Let's begin with the target, the DUF1488 domain-containing protein from Rhodopseudomonas.

Target sequence: MTFTSGKFRGYDGDRSVVLFSMMDDYTEVPCAISSDAMDFLDGAKRTPAAQREQQFMRLRASIEQRAEHKFVHAELEGNPAGVILRSIDFR

Starting antibody, VH then VL, each numbered sequentially along the chain shown: VH: QVQLVQSGGGVVQPRRSLRLSCAASGFTSKRNIMHWVRQAPGKGLEWVAVIDLVSGDKYYADSVKGRFTVSRDNSKNTLYLQMNSLRAEDTSVYYCARYEVKVSPESNLPSLKVTWGQGTLVTVSS VL: QPVLTQPPSASGSPGQRVTISCSGSSSYGGSINVNWYQQLPGTAPKLLIYSNDNRASGVPDRFSGSKSGTSASLAISGLQSEDEAVYYCAALYTNDSYQYVFGGGTKLTVL

Folding the sequences together gives this model.
């Protein structure tokens, strides 16, 4: 079984992250990507909050590939533990 | 439960080769990584290599890069460490370790499980 | 090459609390993401703590982890004689190249 796409869950402006999920079989794994990381991937600066969903969908393959790598390599953070992607994860 | 059984160790002369085996039983998930970790007598743990069983990517410690190769035989659920150009400083107990992250159905939280083999002694001696 | 530094030894009496430190290079934004292992004499290591403060399955809650910046700590409360072991911190570094790094180990003696 592979680590597969889940849902876009929203943009959290207070934490400056996009929230999404990945699937481990039938169970959701919480994930986040910083707005800075998304802008870095996209070659953008200060993307408006209203555009963050479209930006995520455009970058989704790259974002999810990196999330799978962190998950498989046990690079988990937070409580509850999940996958957090930052600009450094894409350099 | 996954169990890792190691074999292939022994005493060898410098500049010779040896292949270590790490056989898994109960091995059902493909989403894991396998590490080789060694420990010289009376010393600490030293990371040697890893293979990502999802991507097939392999990474090596600088001390073994170019001399050691990780490989796998999926039909036998067995991981190998090919050790070439052996040196006295390669003398160690070699462990294989399986890292698996799974979401518990009870908690819905990711957790890490690490399973270790029993260790195999390699002695490089004239 | 990243280095994780641990004190070579630590000690405590039964029932007391002991902490073991682990200091290293920054990983993500000046933070460190550390696993802790216990190795009893003559045995393979065992995972205690992953990702700084999450206990592995089956590990008693008297074992706990924490971090501050580039430093991490393992705390063992209610110290028992069976806790006498060598404890290793470890971290994965991926910024330049893939390197999994162990600290030098801390030998814990229960007096």
């Amino acid at each position: 079984m592979t680590f597969t796409s889940g849902k876009f869950r929203g943009y959290d402006g207070d934490r400056s992250v996009v929230l999404f999920s990945m699937m481990d079989d039938y169970t959701e794994v919480p994930c986040a990507i910083s707005s800075d990381a998304m802008d870095f991937l996209d070659g953008a600066k200060r993307t408006p909050a209203a555009q963050r969903e479209q930006q995520f969908m455009r970058l989704r393959a790259s974002i999810e590939q990196r999330a799978e790598h962190k998950f498989v390599h046990a690079e988990l953070e937070g409580n509850p533990a999940g996958v957090i992607l930052r600009s450094i994860d894409f350099r | 439960q996954v169990q890792l059984v190691q074999s292939g160790g022994g005493v060898v002369q410098p500049r010779r080769s040896l292949r270590l085996s790490c056989a898994a039983s109960g091995f059902t998930s493909k989403r894991n990584i396998m590490h080789w970790v060694r420990q010289a007598p009376g010393k600490g743990l030293e990371w040697v290599a890893v293979i990502d069983l999802v991507s097939g990517d392999k990474y090596y410690a600088d001390s073994v890069k170019g001399r050691f190769t990780v490989s796998r035989d999926n039909s036998k659920n067995t991981l190998y460490l090919q050790m070439n150009s052996l040196r006295a400083e390669d003398t160690s107990v070699y462990y294989c370790a399986r890292y698996e992250v799974k979401v518990s159905p009870e908690s819905n939280l990711p957790s890490l499980k690490v399973t270790w083999g029993q260790g195999t002694l390699v002695t490089v001696s004239s | 090459q990243p280095v994780l530094t641990q004190p070579p030894s630590a000690s405590g009496s039964p029932g007391q609390r002991v902490t073991i430190s682990c200091s290293g290079s920054s990983s993500y934004g000046g933070s460190i993401n550390v696993n802790w292992y216990q190795q009893l004499p003559g045995t393979a290591p065992k995972l205690l703590i992953y990702s700084n403060d999450n206990r592995a399955s089956g590990v008693p809650d008297r074992f706990s982890g924490s971090k501050s910046g580039t430093s991490a700590s393992l705390a063992i409360s209610g110290l028992q004689s069976e806790d006498e072991a060598v404890y290793y911190c470890a971290a994965l570094y991926t910024n330049d190249s893939y390197q999994y790094v162990f600290g030098g180990g801390t030998k814990l003696t229960v007096l």

Everything that follows is computed, not measured: the structures are models, and each change in binding is a structure prediction model's judgment of that variant's interface.

### Candidate 1: VH P110W

The first edit, P110W, fell in CDR-H3, the long third loop of VH. What Pro110 touched can't be said, because the model gave the starting antibody no dependable placement on the target.

The edit was predicted to be highly advantageous, and this candidate became the incumbent. In the new model, Trp110 lay against the target's Leu76, Asn79 and Ala81, in the loop that follows a helix. Its side chain hydrogen-bonded to the backbone of Gly78, and its own backbone hydrogen-bonded to Asn79. A large aromatic side chain that can also hydrogen-bond plausibly gave the loop a hold that proline lacked.

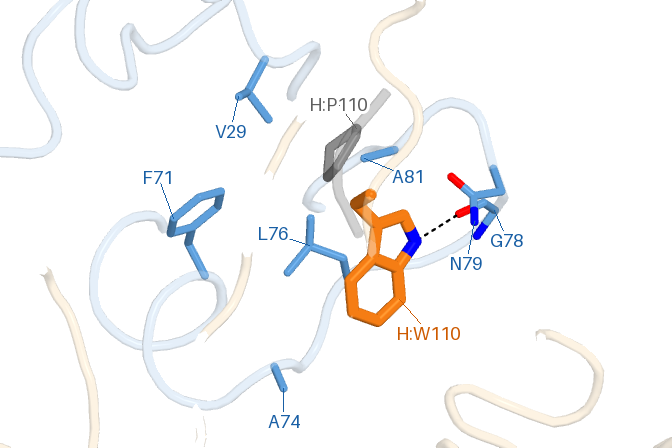
VH P110W with the target's Leu76, Gly78, Asn79 and Ala81; the old side chain is gray, the new one orange and the target's residues blue. Each close-up shows one of several predicted models, with close polar atoms joined by dashes; the text goes by what most predictions agree on, which may be fewer bonds.

### Candidate 2: VH L112K

Two positions along the same loop sat Leu112, resting on the target's Ala74. The edit was L112K, a greasy side chain exchanged for a long, positively charged one.

It was predicted to be severely damaging, and the incumbent stayed. The model no longer placed the antibody with any confidence, so there were no new contacts to read. The likely reason is polarity: a charge went where a hydrophobic side chain had met a small hydrophobic residue.

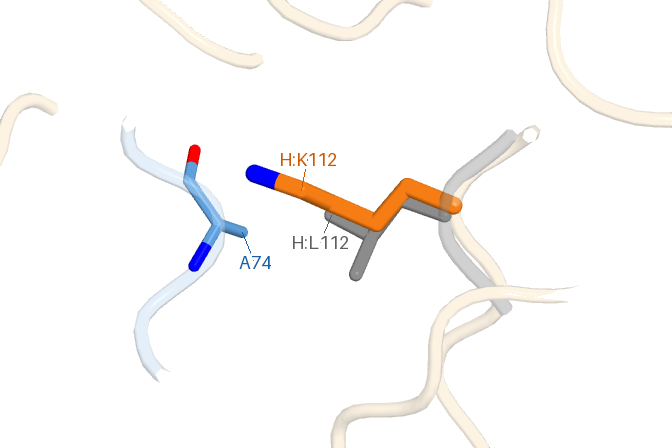
VH L112K, laid onto the earlier design's pose, beside the target's Ala74.

### Candidate 3: VH V101A

Near the start of CDR-H3, Val101 touched three hydrophobic target residues: Phe71 on the helix, then Ala74 and Leu76 just beyond it. V101A kept the hydrophobic character but trimmed the side chain.

The edit was predicted to be damaging, and it was not carried forward. Ala101 still reached Ala74 but lost Phe71 and Leu76. Elsewhere, VH Leu109 let go of the target's Pro80, while VH Trp110 picked up Ala74. The simplest inference is size, since alanine is too small to cover what valine covered.

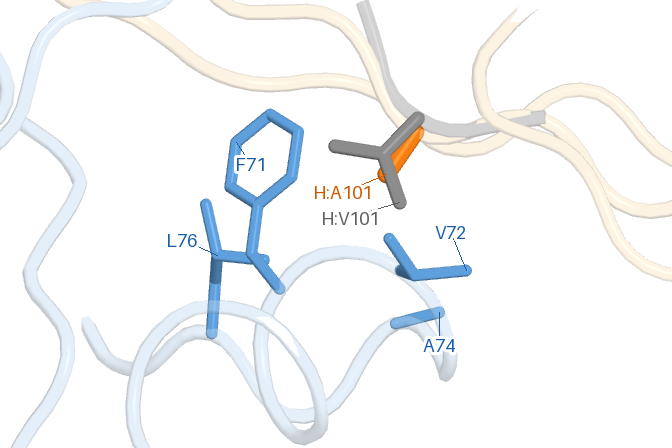
VH V101A with the target's Phe71, Ala74 and Leu76.

### Candidate 4: VH V101K

The same position came up again, still with valine in the incumbent and still against Phe71, Ala74 and Leu76. This time the edit was V101K, which added length and a positive charge.

It was predicted to be severely damaging, a larger drop than alanine had caused. The antibody's placement became unreliable, and the incumbent held. Lysine's charge probably suited this greasy patch poorly.

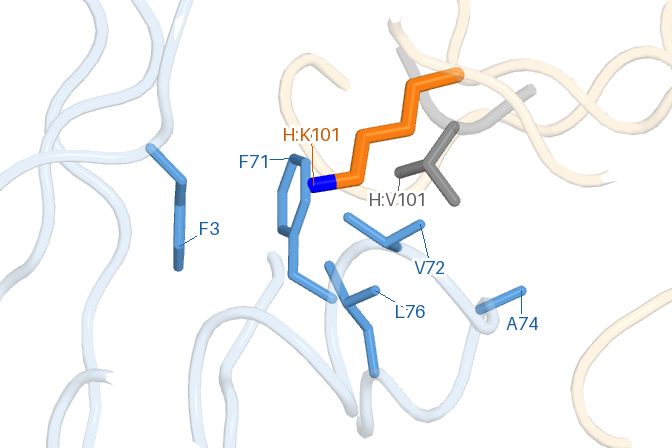
VH V101K, laid onto the earlier design's pose, near the target's Phe71, Ala74 and Leu76.

### Candidate 5: VH I33K

Now to CDR-H1, the first loop of VH. Ile33 sat against Val72 and His73, near the end of the target's helix. The edit was I33K.

This, too, was predicted to be severely damaging, with no trustworthy pose left to inspect, so Ile33 remained. As an inference, a charged lysine was a poor replacement for a hydrophobic side chain resting on valine.

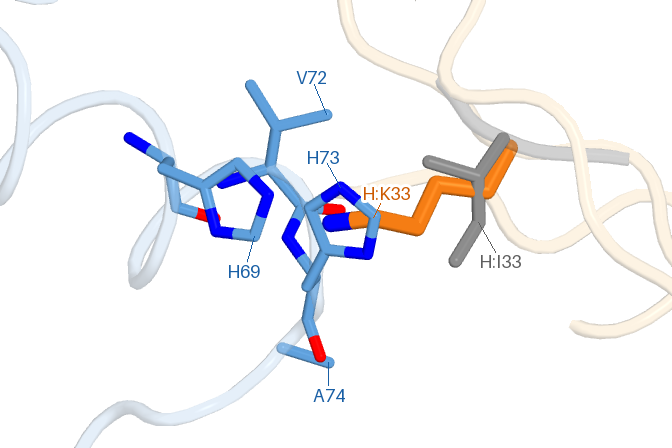
VH I33K, laid onto the earlier design's pose, near the target's Val72 and His73.

### Candidate 6: VL S31D

The next edit moved to the light chain. In CDR-L1, Ser31 made only marginal contact with the target's Glu77 and Arg86. S31D put a negative charge there.

The edit was predicted to be damaging, and the incumbent was kept. Asp31 made no lasting contact with the target. In VH, Arg31 gained Phe71 and Trp110 gained Ala74, but Val101 lost Leu76. Repulsion from Glu77 is one possible cause, though Arg86 should have pulled the other way, so the contacts leave the matter open.

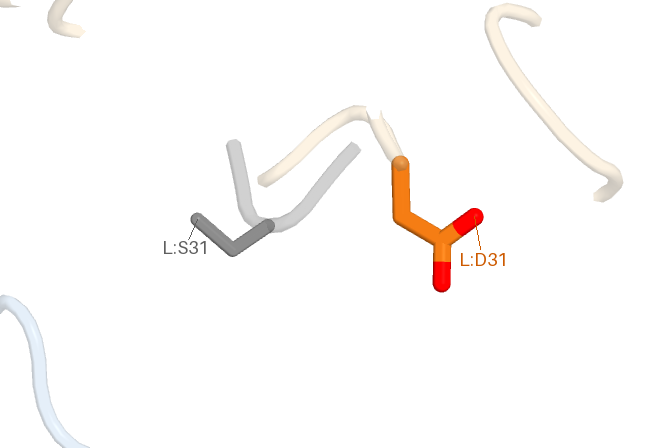
VL S31D, with the old binder laid onto the new pose; no target residue is close enough to be drawn.

### Candidate 7: VH L109W

Back in CDR-H3, Leu109 lay against the target's Asn79 and Pro80, right beside Trp110. The edit, L109W, would have put two tryptophans in a row.

It was predicted to be severely damaging. Confidence in the antibody's placement vanished, and Leu109 stayed in the incumbent. Both side chains are hydrophobic, so bulk is the likelier culprit: the space beside Asn79 and Pro80 may not have had room for an indole.

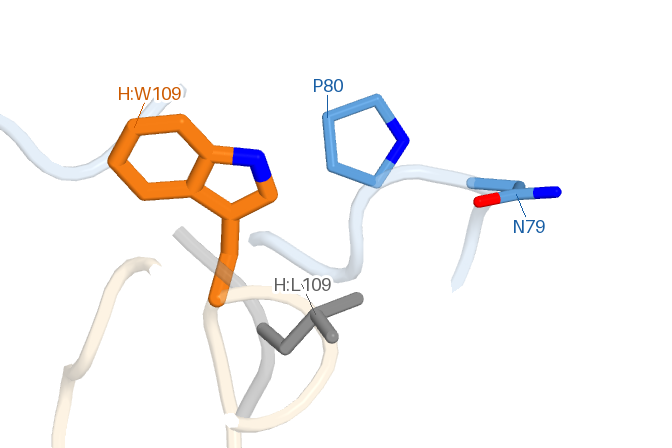
VH L109W beside the target's Asn79 and Pro80.

### Candidate 8: VH W110Y

Position 110 returned, now holding the tryptophan with its contacts to Leu76, Asn79 and Ala81 and its hydrogen bonds to Gly78 and Asn79. W110Y swapped one aromatic side chain for a smaller one.

The edit was predicted to be severely damaging, and Trp110 was retained. Tyr110 still touched Leu76 and Ala81, but both hydrogen bonds were gone. Other VH contacts went as well: Ile33 with Val72, Val101 with Leu76, and a backbone-to-backbone hydrogen bond between Asn108 and the target's Ala81. An aromatic ring alone evidently wasn't enough in this model; the wider loss of contacts probably mattered more.

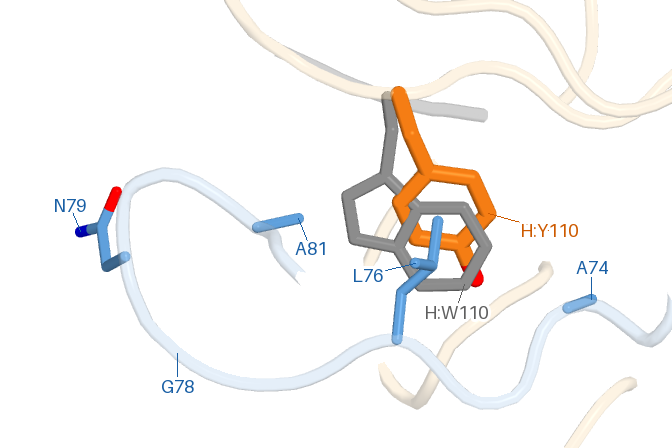
VH W110Y with the target's Leu76, Gly78, Asn79 and Ala81.

### Candidate 9: VH N32Y

In CDR-H1, Asn32 just grazed the target's Val72. The edit was N32Y, a much larger, aromatic side chain.

It was predicted to be damaging and was left behind. Tyr32 itself did no more than graze Val72, as asparagine had. The differences lay around it in VH: Arg31 lost Thr2, Tyr59 lost a hydrogen bond to His69, and Val103 lost Phe71, while Trp110 gained Phe71. The added bulk perhaps unsettled its neighbors without earning a contact of its own.

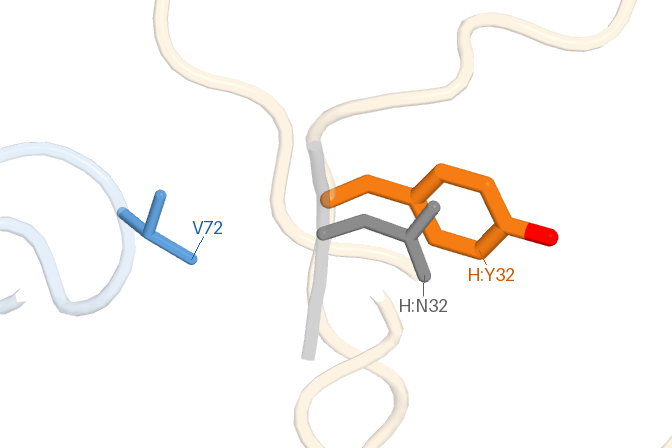
VH N32Y beside the target's Val72.

### Candidate 10: VH S107H

Ser107, in CDR-H3, sat at the fringe of the interface, with only a slight brush against the target's Pro80. The edit was S107H.

A small role might suggest a small effect, yet this edit was predicted to be severely damaging. The antibody lost its dependable placement, and the incumbent stood. Serine's contacts don't explain so large a drop. Histidine's greater size may have disturbed the loop, but that is a guess.

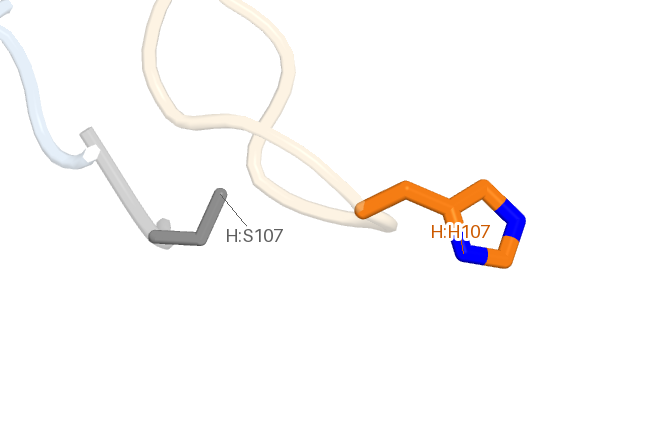
VH S107H, laid onto the earlier design's pose; no target residue is close enough to be drawn.

### Candidate 11: VH W110T

Position 110 came up once more. Trp110 still touched Leu76, Asn79 and Ala81, with its hydrogen bonds to Gly78 and Asn79. W110T replaced it with a small, polar threonine.

The edit was predicted to be advantageous, and the candidate became the new incumbent. Thr110 touched only Leu76, but the whole antibody shifted on the target. VH gave up some contacts, including Tyr59 with His69 and Asn108 with Ala81. VL gained three hydrogen bonds: Ser51 to the backbone of Leu76, Asn54 to the backbone of Gly78, and one from Asp53's own backbone to Asn79. A smaller residue at 110 may have let the light chain come into play.

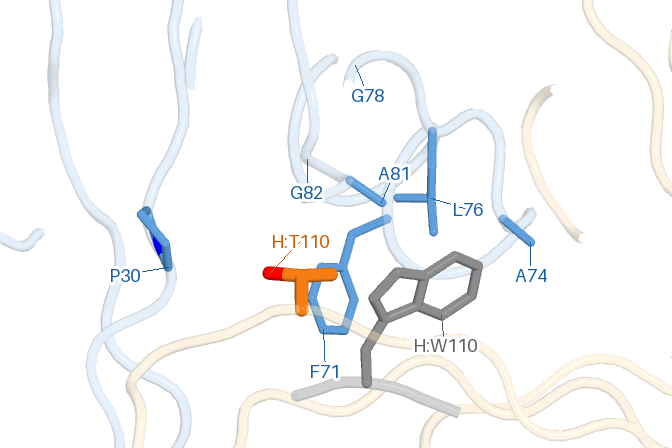
VH W110T with the target's Leu76, Gly78 and Ala81.

### Candidate 12: VH L112K

With the pose shifted, L112K was tried again. Leu112 still rested on Ala74, as it had before.

The edit was again predicted to be severely damaging. No reliable placement survived, and Leu112 stayed. The earlier inference carried over: a positive charge appeared unwelcome beside Ala74, even in the new arrangement.

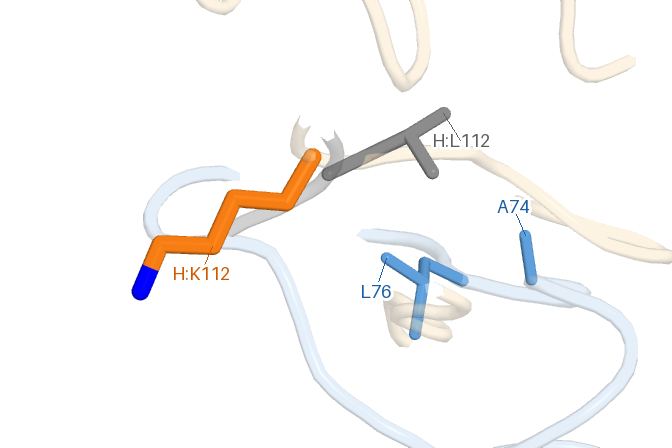
VH L112K, laid onto the earlier design's pose, near the target's Ala74 and Leu76.

### Candidate 13: VH L112G

The next edit at this position was L112G. It added no charge; it simply removed the side chain that had been touching Ala74.

It, too, was predicted to be severely damaging, with the antibody's placement lost and the incumbent unchanged. Glycine offers no side chain to cover Ala74, and its flexibility may also have loosened the loop. Taken with lysine, this suggests that avoiding charge was not sufficient; a hydrophobic side chain seemed to be needed.

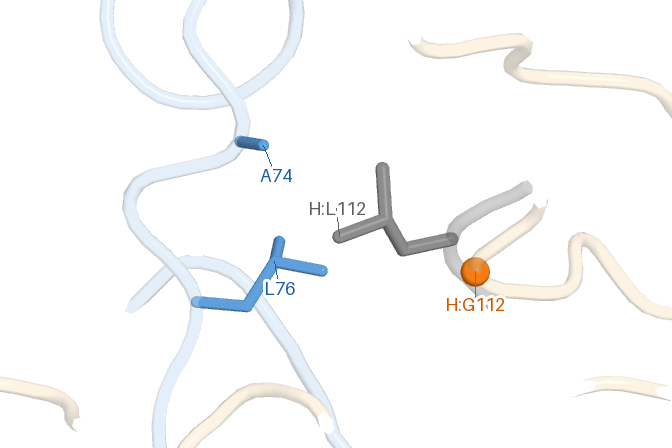
VH L112G, laid onto the earlier design's pose, near the target's Ala74 and Leu76.

### Candidate 14: VH I33V

Here CDR-H1 returned. Ile33 was still in contact with Val72 and His73, and I33V shortened it slightly while keeping it hydrophobic.

The edit was predicted to be advantageous, and Val33 entered the incumbent. Its listed contacts were the same two, Val72 and His73, so they don't explain the gain. A slightly better fit for the smaller side chain is possible, but no more than that.

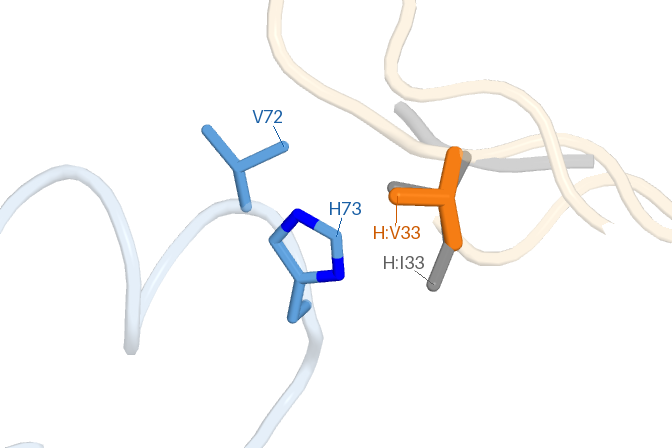
VH I33V with the target's Val72 and His73.

### Candidate 15: VH L112K

L112K appeared a third time, now in the background carrying Val33. Leu112 was again on Ala74.

Once more it was predicted to be severely damaging, and the model could not settle on a placement. Leu112 was kept. Three different incumbents had now given the same answer, consistent with a charge being poorly suited to this hydrophobic contact.

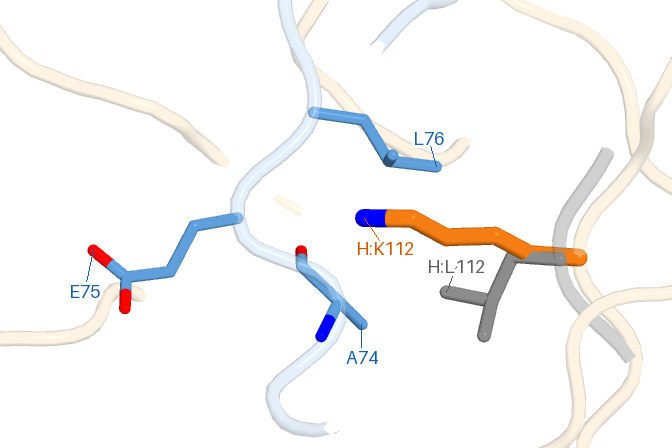
VH L112K, laid onto the earlier design's pose, near the target's Ala74, Glu75 and Leu76.

### Candidate 16: VH R31K

Arg31, in CDR-H1, touched Thr2, Phe3 and Asp24 of the target, with a hydrogen bond to Thr2 and a salt bridge to Asp24. R31K changed the side chain but preserved its positive charge.

The edit was predicted to be advantageous, and it joined the incumbent. Lys31 kept the salt bridge to Asp24, hydrogen-bonded to the backbone of Thr2, and added contact with Met1. Nearby, Val33 gained a backbone-to-backbone hydrogen bond with Val72. Keeping the charge opposite Asp24 while gaining these contacts plausibly accounts for the improvement.

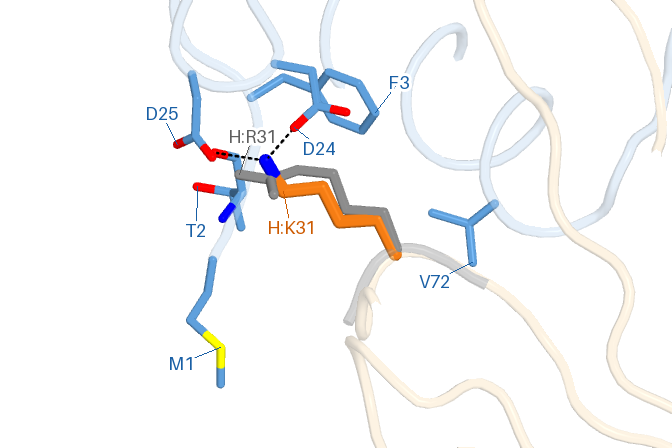
VH R31K with the target's Met1, Thr2, Phe3 and Asp24.

### Candidate 17: VH V103I

In CDR-H3, Val103 lay against Thr27, Val29 and Pro30 on a target strand. V103I added a little hydrophobic bulk.

This edit was predicted to be tolerated, with essentially no change, so the incumbent kept its valine. Ile103 touched the same three residues. VH Thr110 gained contact with Gly82, and VL Tyr28 gained a hydrogen bond to Glu77, without a visible benefit overall. The two side chains are similar enough that the strand probably accepted either.

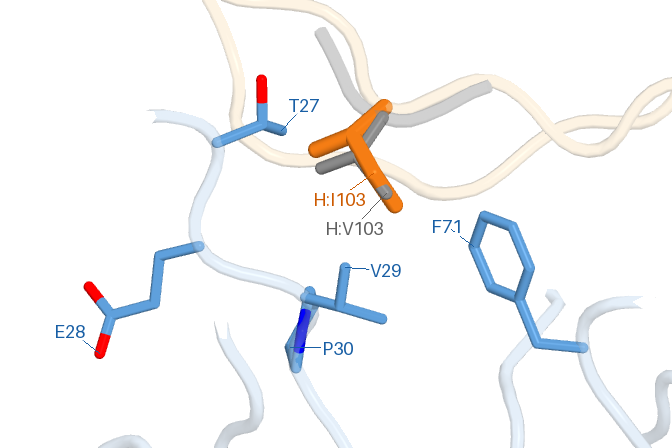
VH V103I with the target's Thr27, Val29 and Pro30.

### Candidate 18: VL N54F

The edit here was in CDR-L2. Asn54 hydrogen-bonded to the backbone of both Gly78 and Ala81, and also lay against Asn79 and Ala81. N54F replaced that polar side chain with a large aromatic one.

It was predicted to be severely damaging, and Asn54 stayed. Phe54 touched only Ala81. VH Val33 lost its backbone hydrogen bond with Val72, and VL Tyr28 lost contacts with Lys70 and Arg86. Phenylalanine's side chain cannot hydrogen-bond, which probably cost the antibody its hold on this loop's backbone.

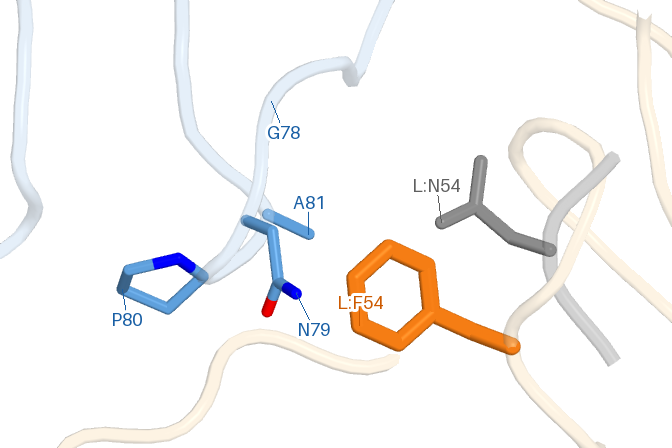
VL N54F with the target's Gly78, Asn79 and Ala81.

### The final design

The overall best was therefore the candidate from R31K. It carried Lys31, Val33 and Thr110 in VH, with VL unchanged from the start, and was predicted to be a far better binder than the starting antibody.

Final antibody, VH then VL: VH: QVQLVQSGGGVVQPRRSLRLSCAASGFTSKKNVMHWVRQAPGKGLEWVAVIDLVSGDKYYADSVKGRFTVSRDNSKNTLYLQMNSLRAEDTSVYYCARYEVKVSPESNLTSLKVTWGQGTLVTVSS VL: QPVLTQPPSASGSPGQRVTISCSGSSSYGGSINVNWYQQLPGTAPKLLIYSNDNRASGVPDRFSGSKSGTSASLAISGLQSEDEAVYYCAALYTNDSYQYVFGGGTKLTVL

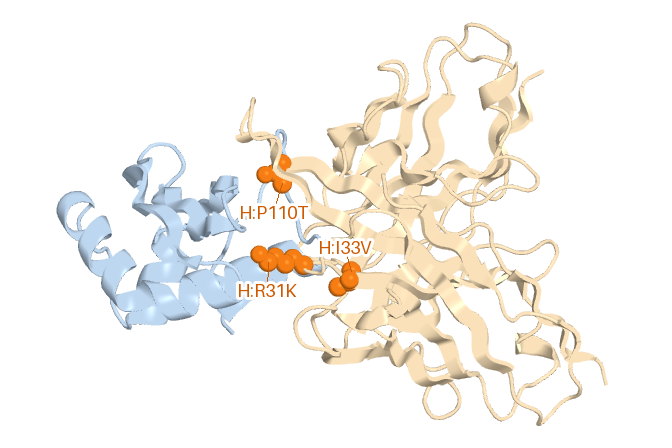
The whole final complex, with the target pale blue, the binder pale orange, and the side chains that differ from the start shown as orange spheres.

### What this target wants from a binder

The predictions favored a hydrophobic VH core over the end of the target's helix and the loop beyond it. Position 101 wanted valine's size against Phe71, Ala74 and Leu76: alanine fell short, and lysine did worse. Position 112 wanted leucine on Ala74; neither lysine nor glycine would do. Position 33 favored a branched hydrophobic side chain on Val72 and His73, with valine ahead of isoleucine and lysine far behind. At 103, valine and isoleucine served equally well against the strand.

Position 31 in VH favored a positive charge facing Asp24, with lysine ahead of arginine. Position 110 resisted a simple rule: tryptophan far outdid proline and tyrosine, yet threonine beat tryptophan once the pose shifted.

In VL, position 54 favored a small polar side chain that could hydrogen-bond to the backbone of the Gly78 to Ala81 loop. Ser51 and Asp53 also hydrogen-bonded in this region, though neither was tested by an edit.

What to avoid, on these predictions, is charge within the hydrophobic core and added bulk at VH 32, 107 and 109. Aspartate at VL 31 was unhelpful too, for reasons the contacts leave unclear.